# Minibinder edits against a Demequina roadblock/LC7 protein

The target is a roadblock/LC7 domain-containing protein from Demequina.

Target sequence: MIDRQHVESLVAPLRECDDVERVIVATADGIAYVDDATLVDRERGAASVASLMGVVELTARSLGVADLQGAVIHGREHEIISRTVAEAFLIVVVARRGDGRDSVYRELRRAAAAMENLVSERAAH

Starting binder: MAAYKPRKKEDLSPENRKRVERYERVAKLFKEQAKASKDEDDKAFYKGVALYLDLIALYGPQTPKDAKIYDRFADRAERILKRDAAQ

All structures and binding outcomes here come from computational prediction, and none has been measured experimentally.

## Helix 2 and the edges of the interface

With Asp42Trp/Tyr59Asn, the modelled interface deteriorates sharply relative to the starting binder, our initial reference. Both positions lie in the binder's helix 2, where Asp42 forms a salt bridge with target Arg44 and Tyr59 rests against target Leu58 and Ser62. Tryptophan cannot supply the negative charge, and asparagine offers much less surface than a ring. Either loss could matter, but the variant cannot be placed reliably on the target, so its contacts are unknown.

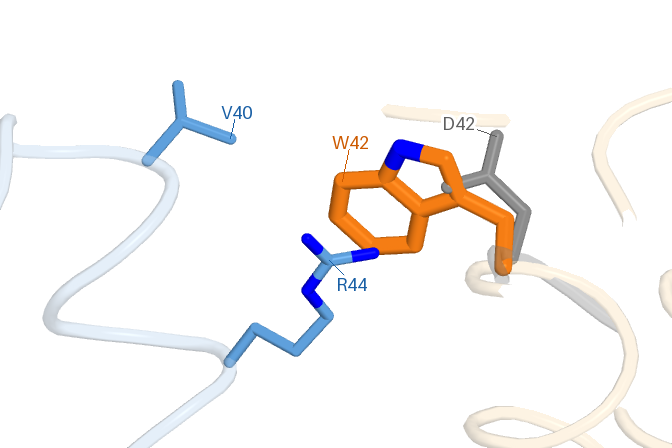
Asp42Trp beside target Val40 and Arg44, with the old side chain in gray, the new one in orange and target residues in blue. These views use one predicted model apiece and draw its polar contacts as dashes; a bond that most other predictions lack is treated as absent in the text.

Gly48Ser/Lys65Ala is predicted to be tolerated, leaving binding about level with the reference. In helix 2, serine only grazes target Ser51, as glycine did. In helix 3, alanine gives up the lysine's faint contact with target Glu87. Neither position seems to contribute much in this setting, and the reference is unchanged.

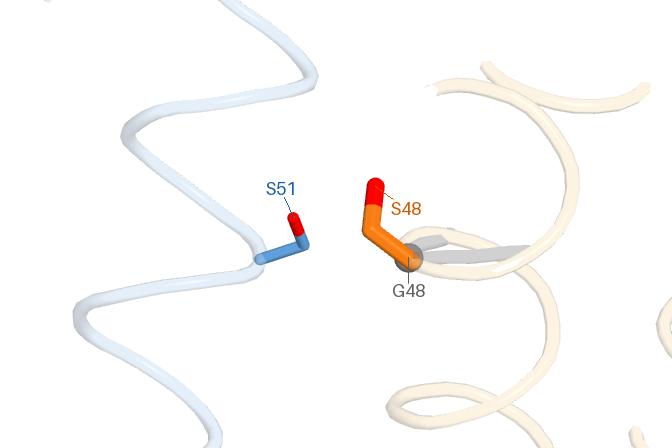
Gly48Ser next to target Ser51.

Ala3Glu/Asp42Trp is expected to be a much weaker binder, and its position on the target is uncertain. Ala3, in the binder's N-terminal loop, lightly brushes the target from Arg61 to Gly64, and glutamate adds bulk and charge there. Tryptophan again removes the partner for target Arg44. Its presence in both badly affected variants makes Asp42Trp a suspect, although it is never tried alone.

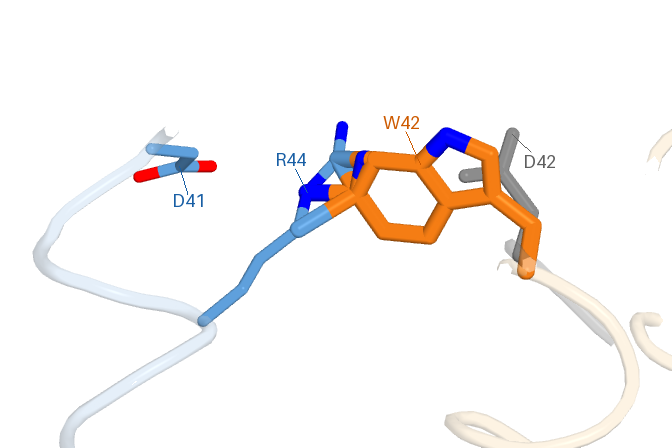
Asp42Trp near target Asp41 and Arg44.

## Helix 3 and the neighbouring aromatic residues

Ile56Val/Ile69Arg is predicted to bind more tightly. In helix 2, the smaller Val56 settles against target Leu58, which isoleucine hardly reached. In helix 3, Arg69 keeps the isoleucine's contact with target Ala28, extends to Asp29 and forms a salt bridge with Glu57. Binder Arg72 also gains a salt bridge with target Asp29. A long, positive side chain plausibly suits this acidic patch, though the improved packing at 56 may share the credit. Both edits are carried forward in a new reference.

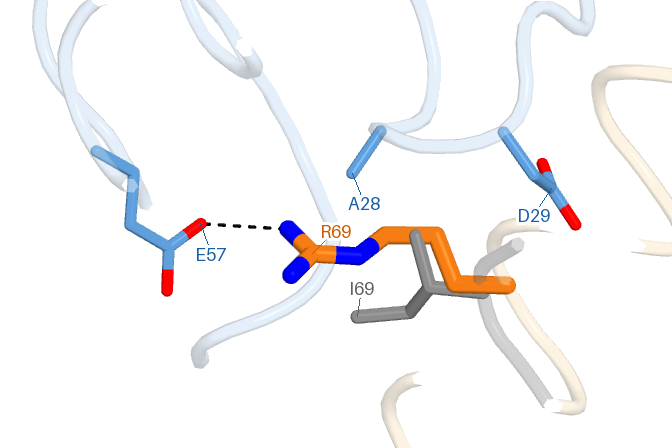
Ile69Arg among target Ala28, Asp29 and Glu57.

Arg76Gln/Asp84Ser, both in helix 3, is predicted to destabilize the complex. Glutamine still lies against target Ile31, as arginine did, but Ser84 retains only a faint contact with target Arg44 in place of a salt bridge. Binder Arg83 loses its bridge to target Asp41 and no longer sits close to the like-charged Arg44. Weaker charge pairing probably outweighs that relief and a new contact between binder Tyr52 and target Leu58.

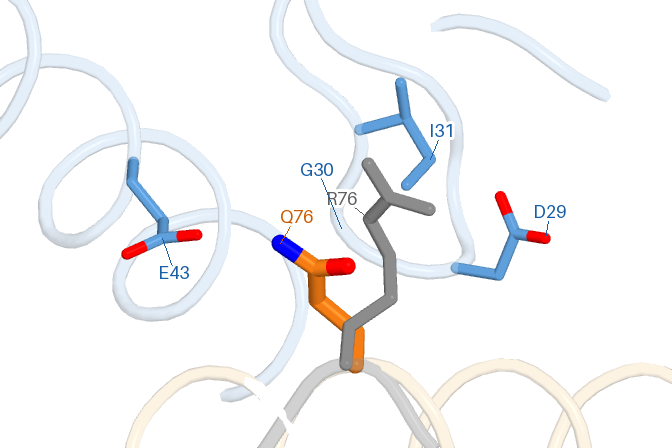
Arg76Gln with target Asp29, Gly30, Ile31 and Glu43.

Tyr52Glu/Ile80Pro is predicted to be severely damaging, and no dependable binding arrangement emerges. In the reference, Tyr52 of helix 2 covers target Ser51, Gly54 and Val55, while Ile80 of helix 3 leans on target Glu43. Glutamate would bring a charge to an uncharged surface that suits a flat ring. Proline, which lacks a backbone amide hydrogen, could distort helix 3. Either might account for the result.

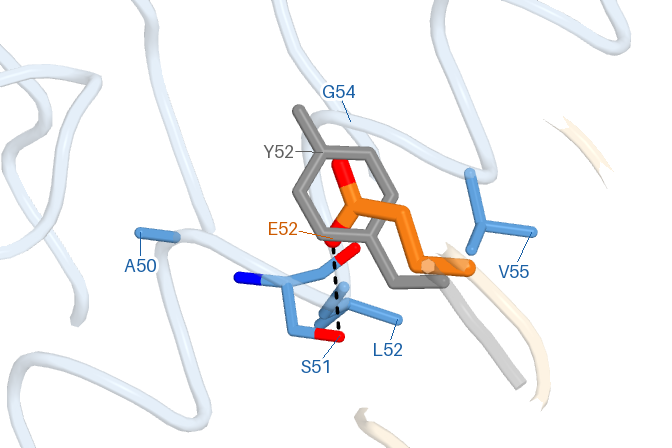
Tyr52Glu facing target Ala50, Ser51, Leu52, Gly54 and Val55.

The modelled interface deteriorates greatly with Tyr59Met/Phe73Tyr. Methionine contacts target Leu58 instead of Ser62. In helix 3, Tyr73 keeps the phenylalanine's contacts with target Asp29, Ala47 and Ala50, adds Ser51 and hydrogen-bonds to the Ala47 backbone. Elsewhere, binder Arg83 loses its bridge to target Asp41. These contacts do not readily explain so large a drop. Losing the ring at 59 or burying a hydroxyl at 73 may cost more than the new hydrogen bond returns.

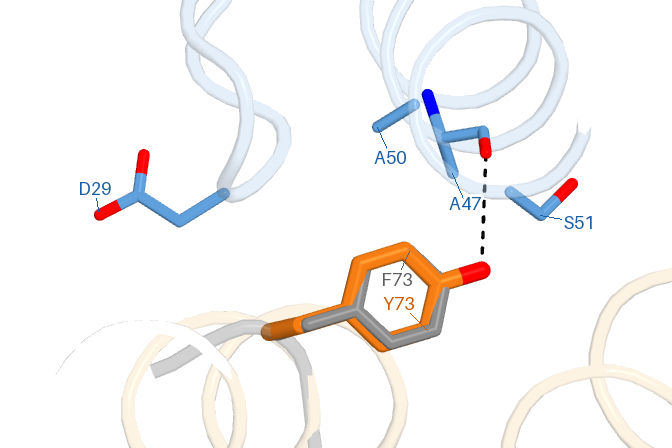
Phe73Tyr against target Asp29, Ala47, Ala50 and Ser51.

Met1Leu/Arg83His is predicted to bind more weakly. At the binder's N-terminus, leucine touches target Ala66 just as methionine does, and nearby binder Tyr4 gains a hydrogen bond to target Arg61. The larger contact change is near the end of helix 3, where Arg83 bridges to target Asp41 and Glu43 but histidine makes no lasting contact. Shorter and mostly neutral, histidine probably cannot serve these acids, whose attraction seems worth arginine's proximity to target Arg44.

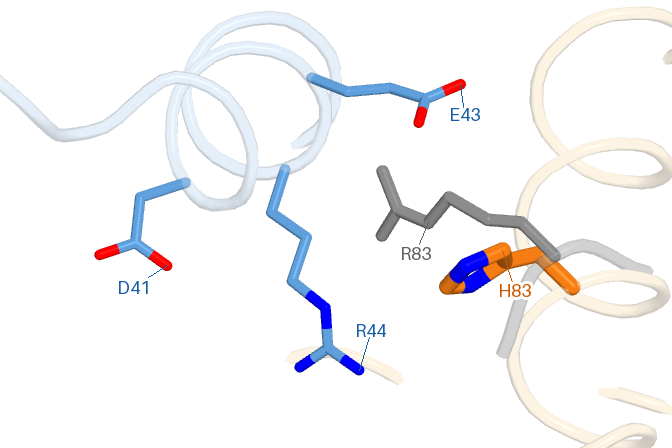
Arg83His near target Asp41, Glu43 and Arg44.

## The N-terminal loop and helix 2

Tyr46Asp/Tyr59His is predicted to destabilize the complex substantially. Binder Tyr46 hydrogen-bonds to target Arg44, whereas aspartate makes no stable contact, perhaps because it is too short to use its favourable charge. His59 only skims target Ser62, where tyrosine sat firmly.

The rest of the interface shifts too. Binder Arg69, Ile80 and Arg83 lose contacts with target Asp29, Glu43 and Asp41, respectively. Binder Tyr52 reaches target Leu58 and binder Asp66 pairs with target Arg61, but this positive target residue now also lies close to binder Arg69. The two tyrosines may help hold the binder in register.

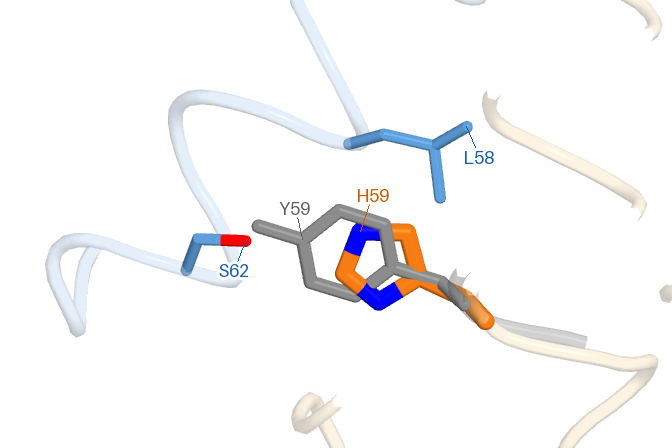
Tyr59His beside target Leu58 and Ser62.

Ala3Gly/Leu55Glu is expected to be a weaker binder. In the current reference, binder Ala3 rests on target Ser62, while glycine only brushes that region and may loosen the loop. In helix 2, binder Leu55 sits against target Val55, but glutamate makes only marginal contact with Val55 and Leu58. Both edits remove nonpolar contact, and a carboxylate is probably a poor match for those hydrophobic neighbours.

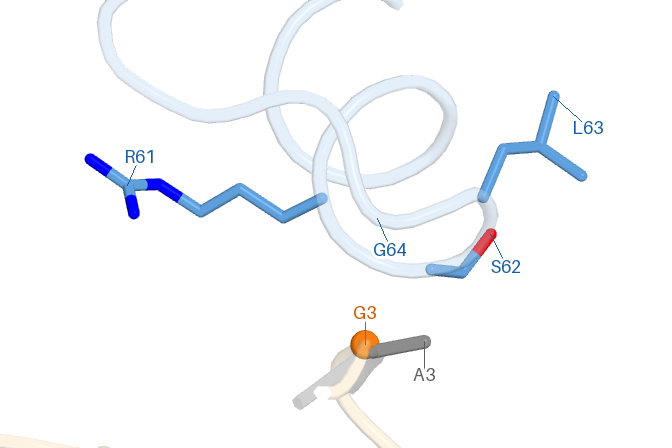
Ala3Gly alongside target Arg61, Ser62, Leu63 and Gly64.

Asp42Glu/Tyr46Phe is predicted to be damaging. Glutamate preserves the salt bridge with target Arg44, but phenylalanine lacks the hydroxyl for the hydrogen bond and hardly meets that arginine. Binder Arg83 also loses its bridge to target Asp41. The missing hydroxyl is a plausible cause, although the longer acid at 42 could also disturb the local geometry.

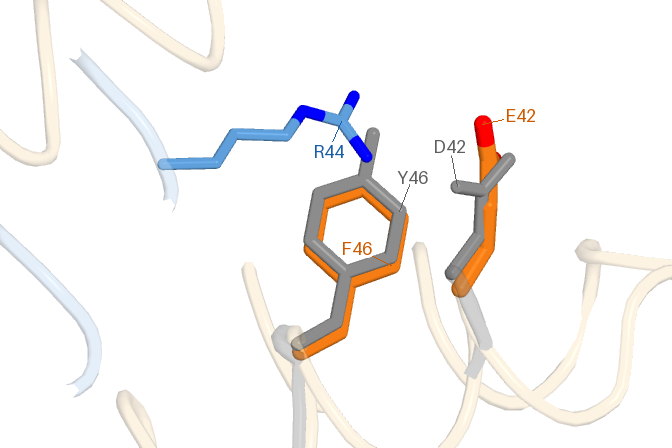
Asp42Glu and Tyr46Phe around target Arg44.

Tyr52Arg/Arg72Met is predicted to bind far more weakly, with no trustworthy placement on the target. Arginine replaces the ring that covers target Ser51, Gly54 and Val55, and methionine in helix 3 cannot keep the salt bridge to target Asp29. Charges of both signs at binder position 52 have now accompanied large losses. This suggests a preference for an uncharged ring, though each came with another edit.

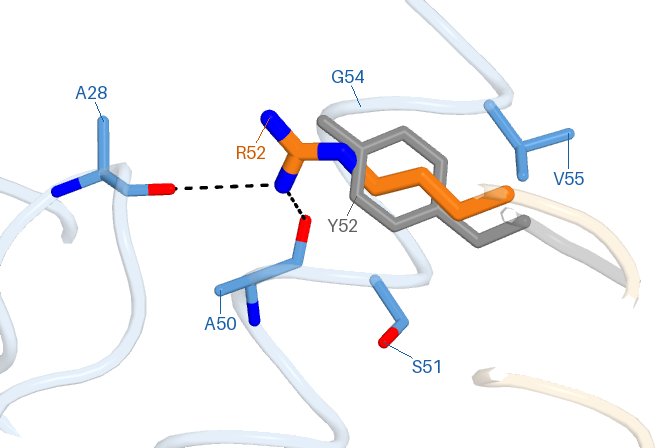
Tyr52Arg with target Ala28, Ala50, Ser51, Gly54 and Val55.

Under Tyr4Trp/Phe73Asp, the modelled interface deteriorates markedly. In the loop, tryptophan preserves the tyrosine's contacts with target Leu58 and Arg61, including the backbone-to-backbone hydrogen bond with Arg61. Asp73 gives up the ring's packing against target Asp29, Ala47 and Ala50, keeping just a trace of contact with Ala50. Binder Arg69 also stops packing against target Ala28 and Asp29, and binder Arg83 loses its bridge to target Glu43. Position 73 is the likelier cause, since a short acid fills little of the space and may be repelled by target Asp29.

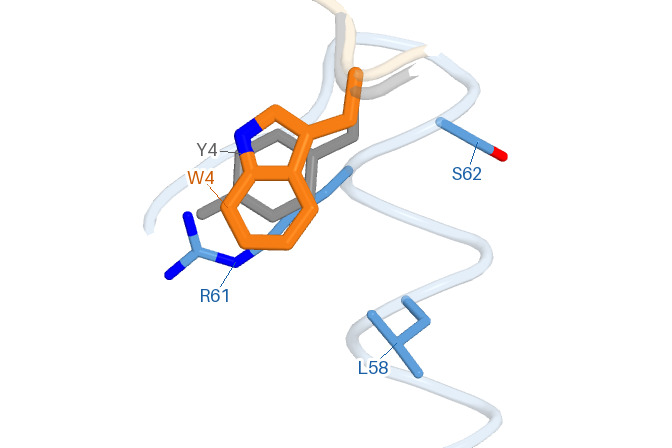
Tyr4Trp against target Leu58, Arg61 and Ser62.

Tyr4Asp/Phe45Met is expected to be a weaker binder. Asp4 keeps the backbone hydrogen bond to target Arg61 and adds a salt bridge there, but loses target Leu58. In helix 2, Met45 retains the phenylalanine's contact with target Arg44 but not Ala47.

Elsewhere, binder Tyr52 gains target Leu58 and binder Asp66 pairs with target Arg61. However, binder Tyr46 loses its hydrogen bond to target Arg44, and binder Arg69 and Phe73 lose packing with target Asp29 and Ala47, respectively. The added salt bridges apparently do not make up for the lost aromatic coverage.

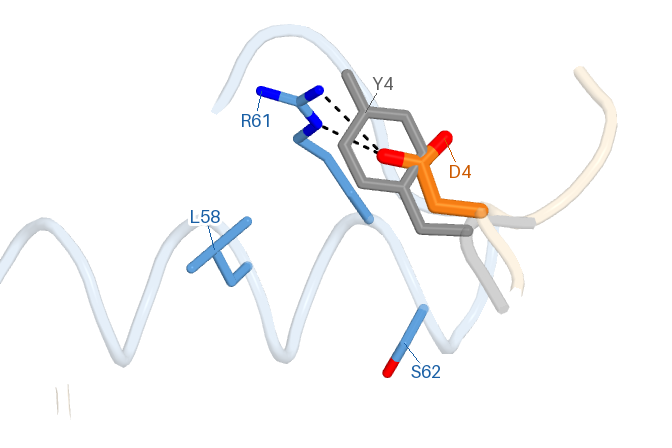
Tyr4Asp beside target Leu58, Arg61 and Ser62.

## Helix 3 from target Asp29 to Arg44

Arg72Ser/Ile80Leu is predicted to be advantageous. Serine stays against target Asp29 and replaces the salt bridge with a hydrogen bond, while binder Arg76 takes over the charge pairing with Asp29. Leu80 keeps the contact with target Glu43 and adds Arg44. The smaller residue at 72 may give Arg76 room, and leucine may better fit the nonpolar stems of those charged target side chains. The two effects cannot be separated, and both edits enter the new reference.

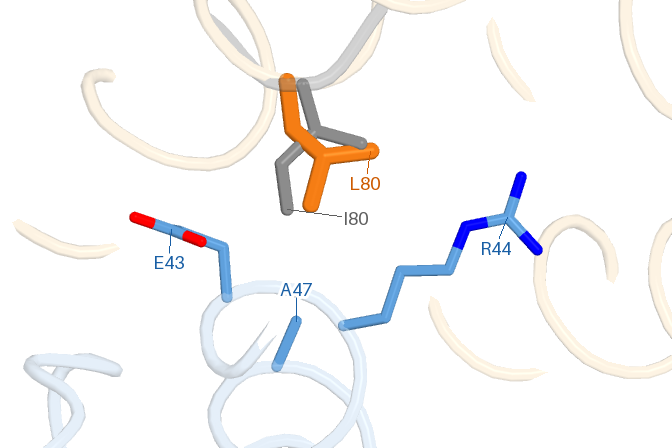
Ile80Leu next to target Glu43, Arg44 and Ala47.

Phe73Val/Leu80Glu is predicted to destabilize the complex severely, leaving the binder without a well-defined position. Valine is nonpolar but probably too small to span target Asp29, Ala47 and Ala50 as phenylalanine does. Glutamate replaces the leucine lying on target Glu43 and Arg44, and could repel the former even while attracting the latter. Both edits also tend to make a helix less stable. The reference stays as it is.

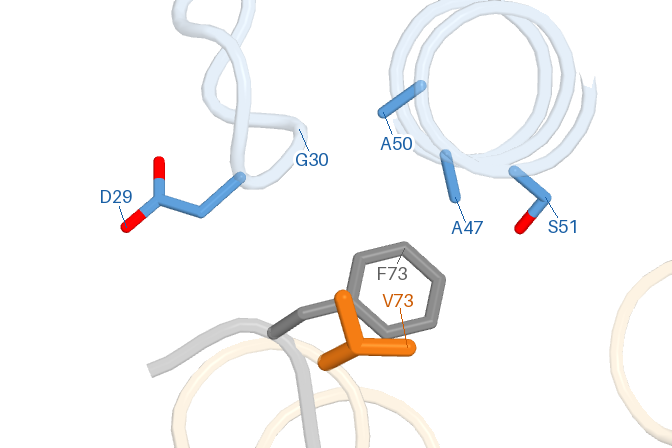
Phe73Val among target Asp29, Gly30, Ala47, Ala50 and Ser51.

## What the target favors

The best design overall carries Ile56Val/Ile69Arg/Arg72Ser/Ile80Leu. It is predicted to bind far more tightly than the starting binder, and its interface is modelled with confidence.

Final binder: MAAYKPRKKEDLSPENRKRVERYERVAKLFKEQAKASKDEDDKAFYKGVALYLDLVALYGPQTPKDAKRYDSFADRAERLLKRDAAQ

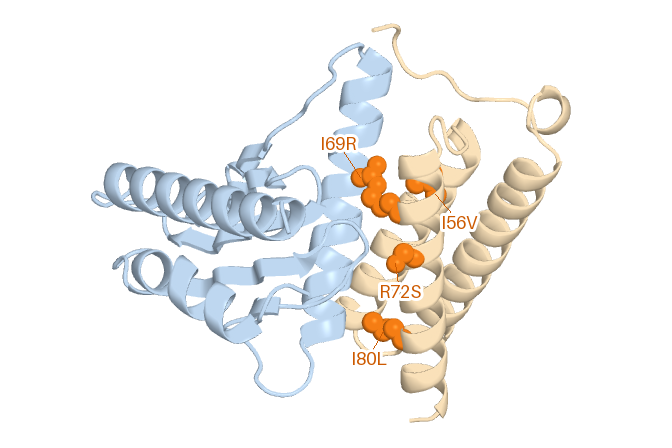
The whole final complex, with the target in pale blue, the binder in pale orange and side chains that differ from the start as orange spheres.

The predictions favor uncharged, well-fitted side chains along the target helix from Ala47 to Ser62. Binder Phe45 and Phe73 cover the region around target Ala47, and binder Tyr52 lies over target Ser51, Gly54 and Val55. Binder Leu55, Val56 and Tyr4 gather around target Leu58, with Tyr4 also bonding to the Arg61 backbone, and binder Tyr59 rests on target Ser62. Every variant that replaces Tyr52, Tyr59 or Phe73 is predicted to be much weaker, although all edits come in pairs and individual contributions remain inferred.

Around this core, the predictions favor complementary charges with enough reach. Binder Arg69 pairs with target Glu57, binder Arg76 and the small, polar Ser72 engage target Asp29, and binder Arg83 meets target Asp41 and Glu43. Target Arg44 is best served by acids at binder positions 42 and 84, a tyrosine hydroxyl at 46 and nonpolar packing from Leu80. Binder Lys65 pairs with target Glu87 in the final model, but its earlier replacement was tolerated.

The predictions argue against charges at binder positions 52, 55 and 73, tryptophan at 42, proline or glutamate at 80, and trading aromatic coverage for an extra salt bridge.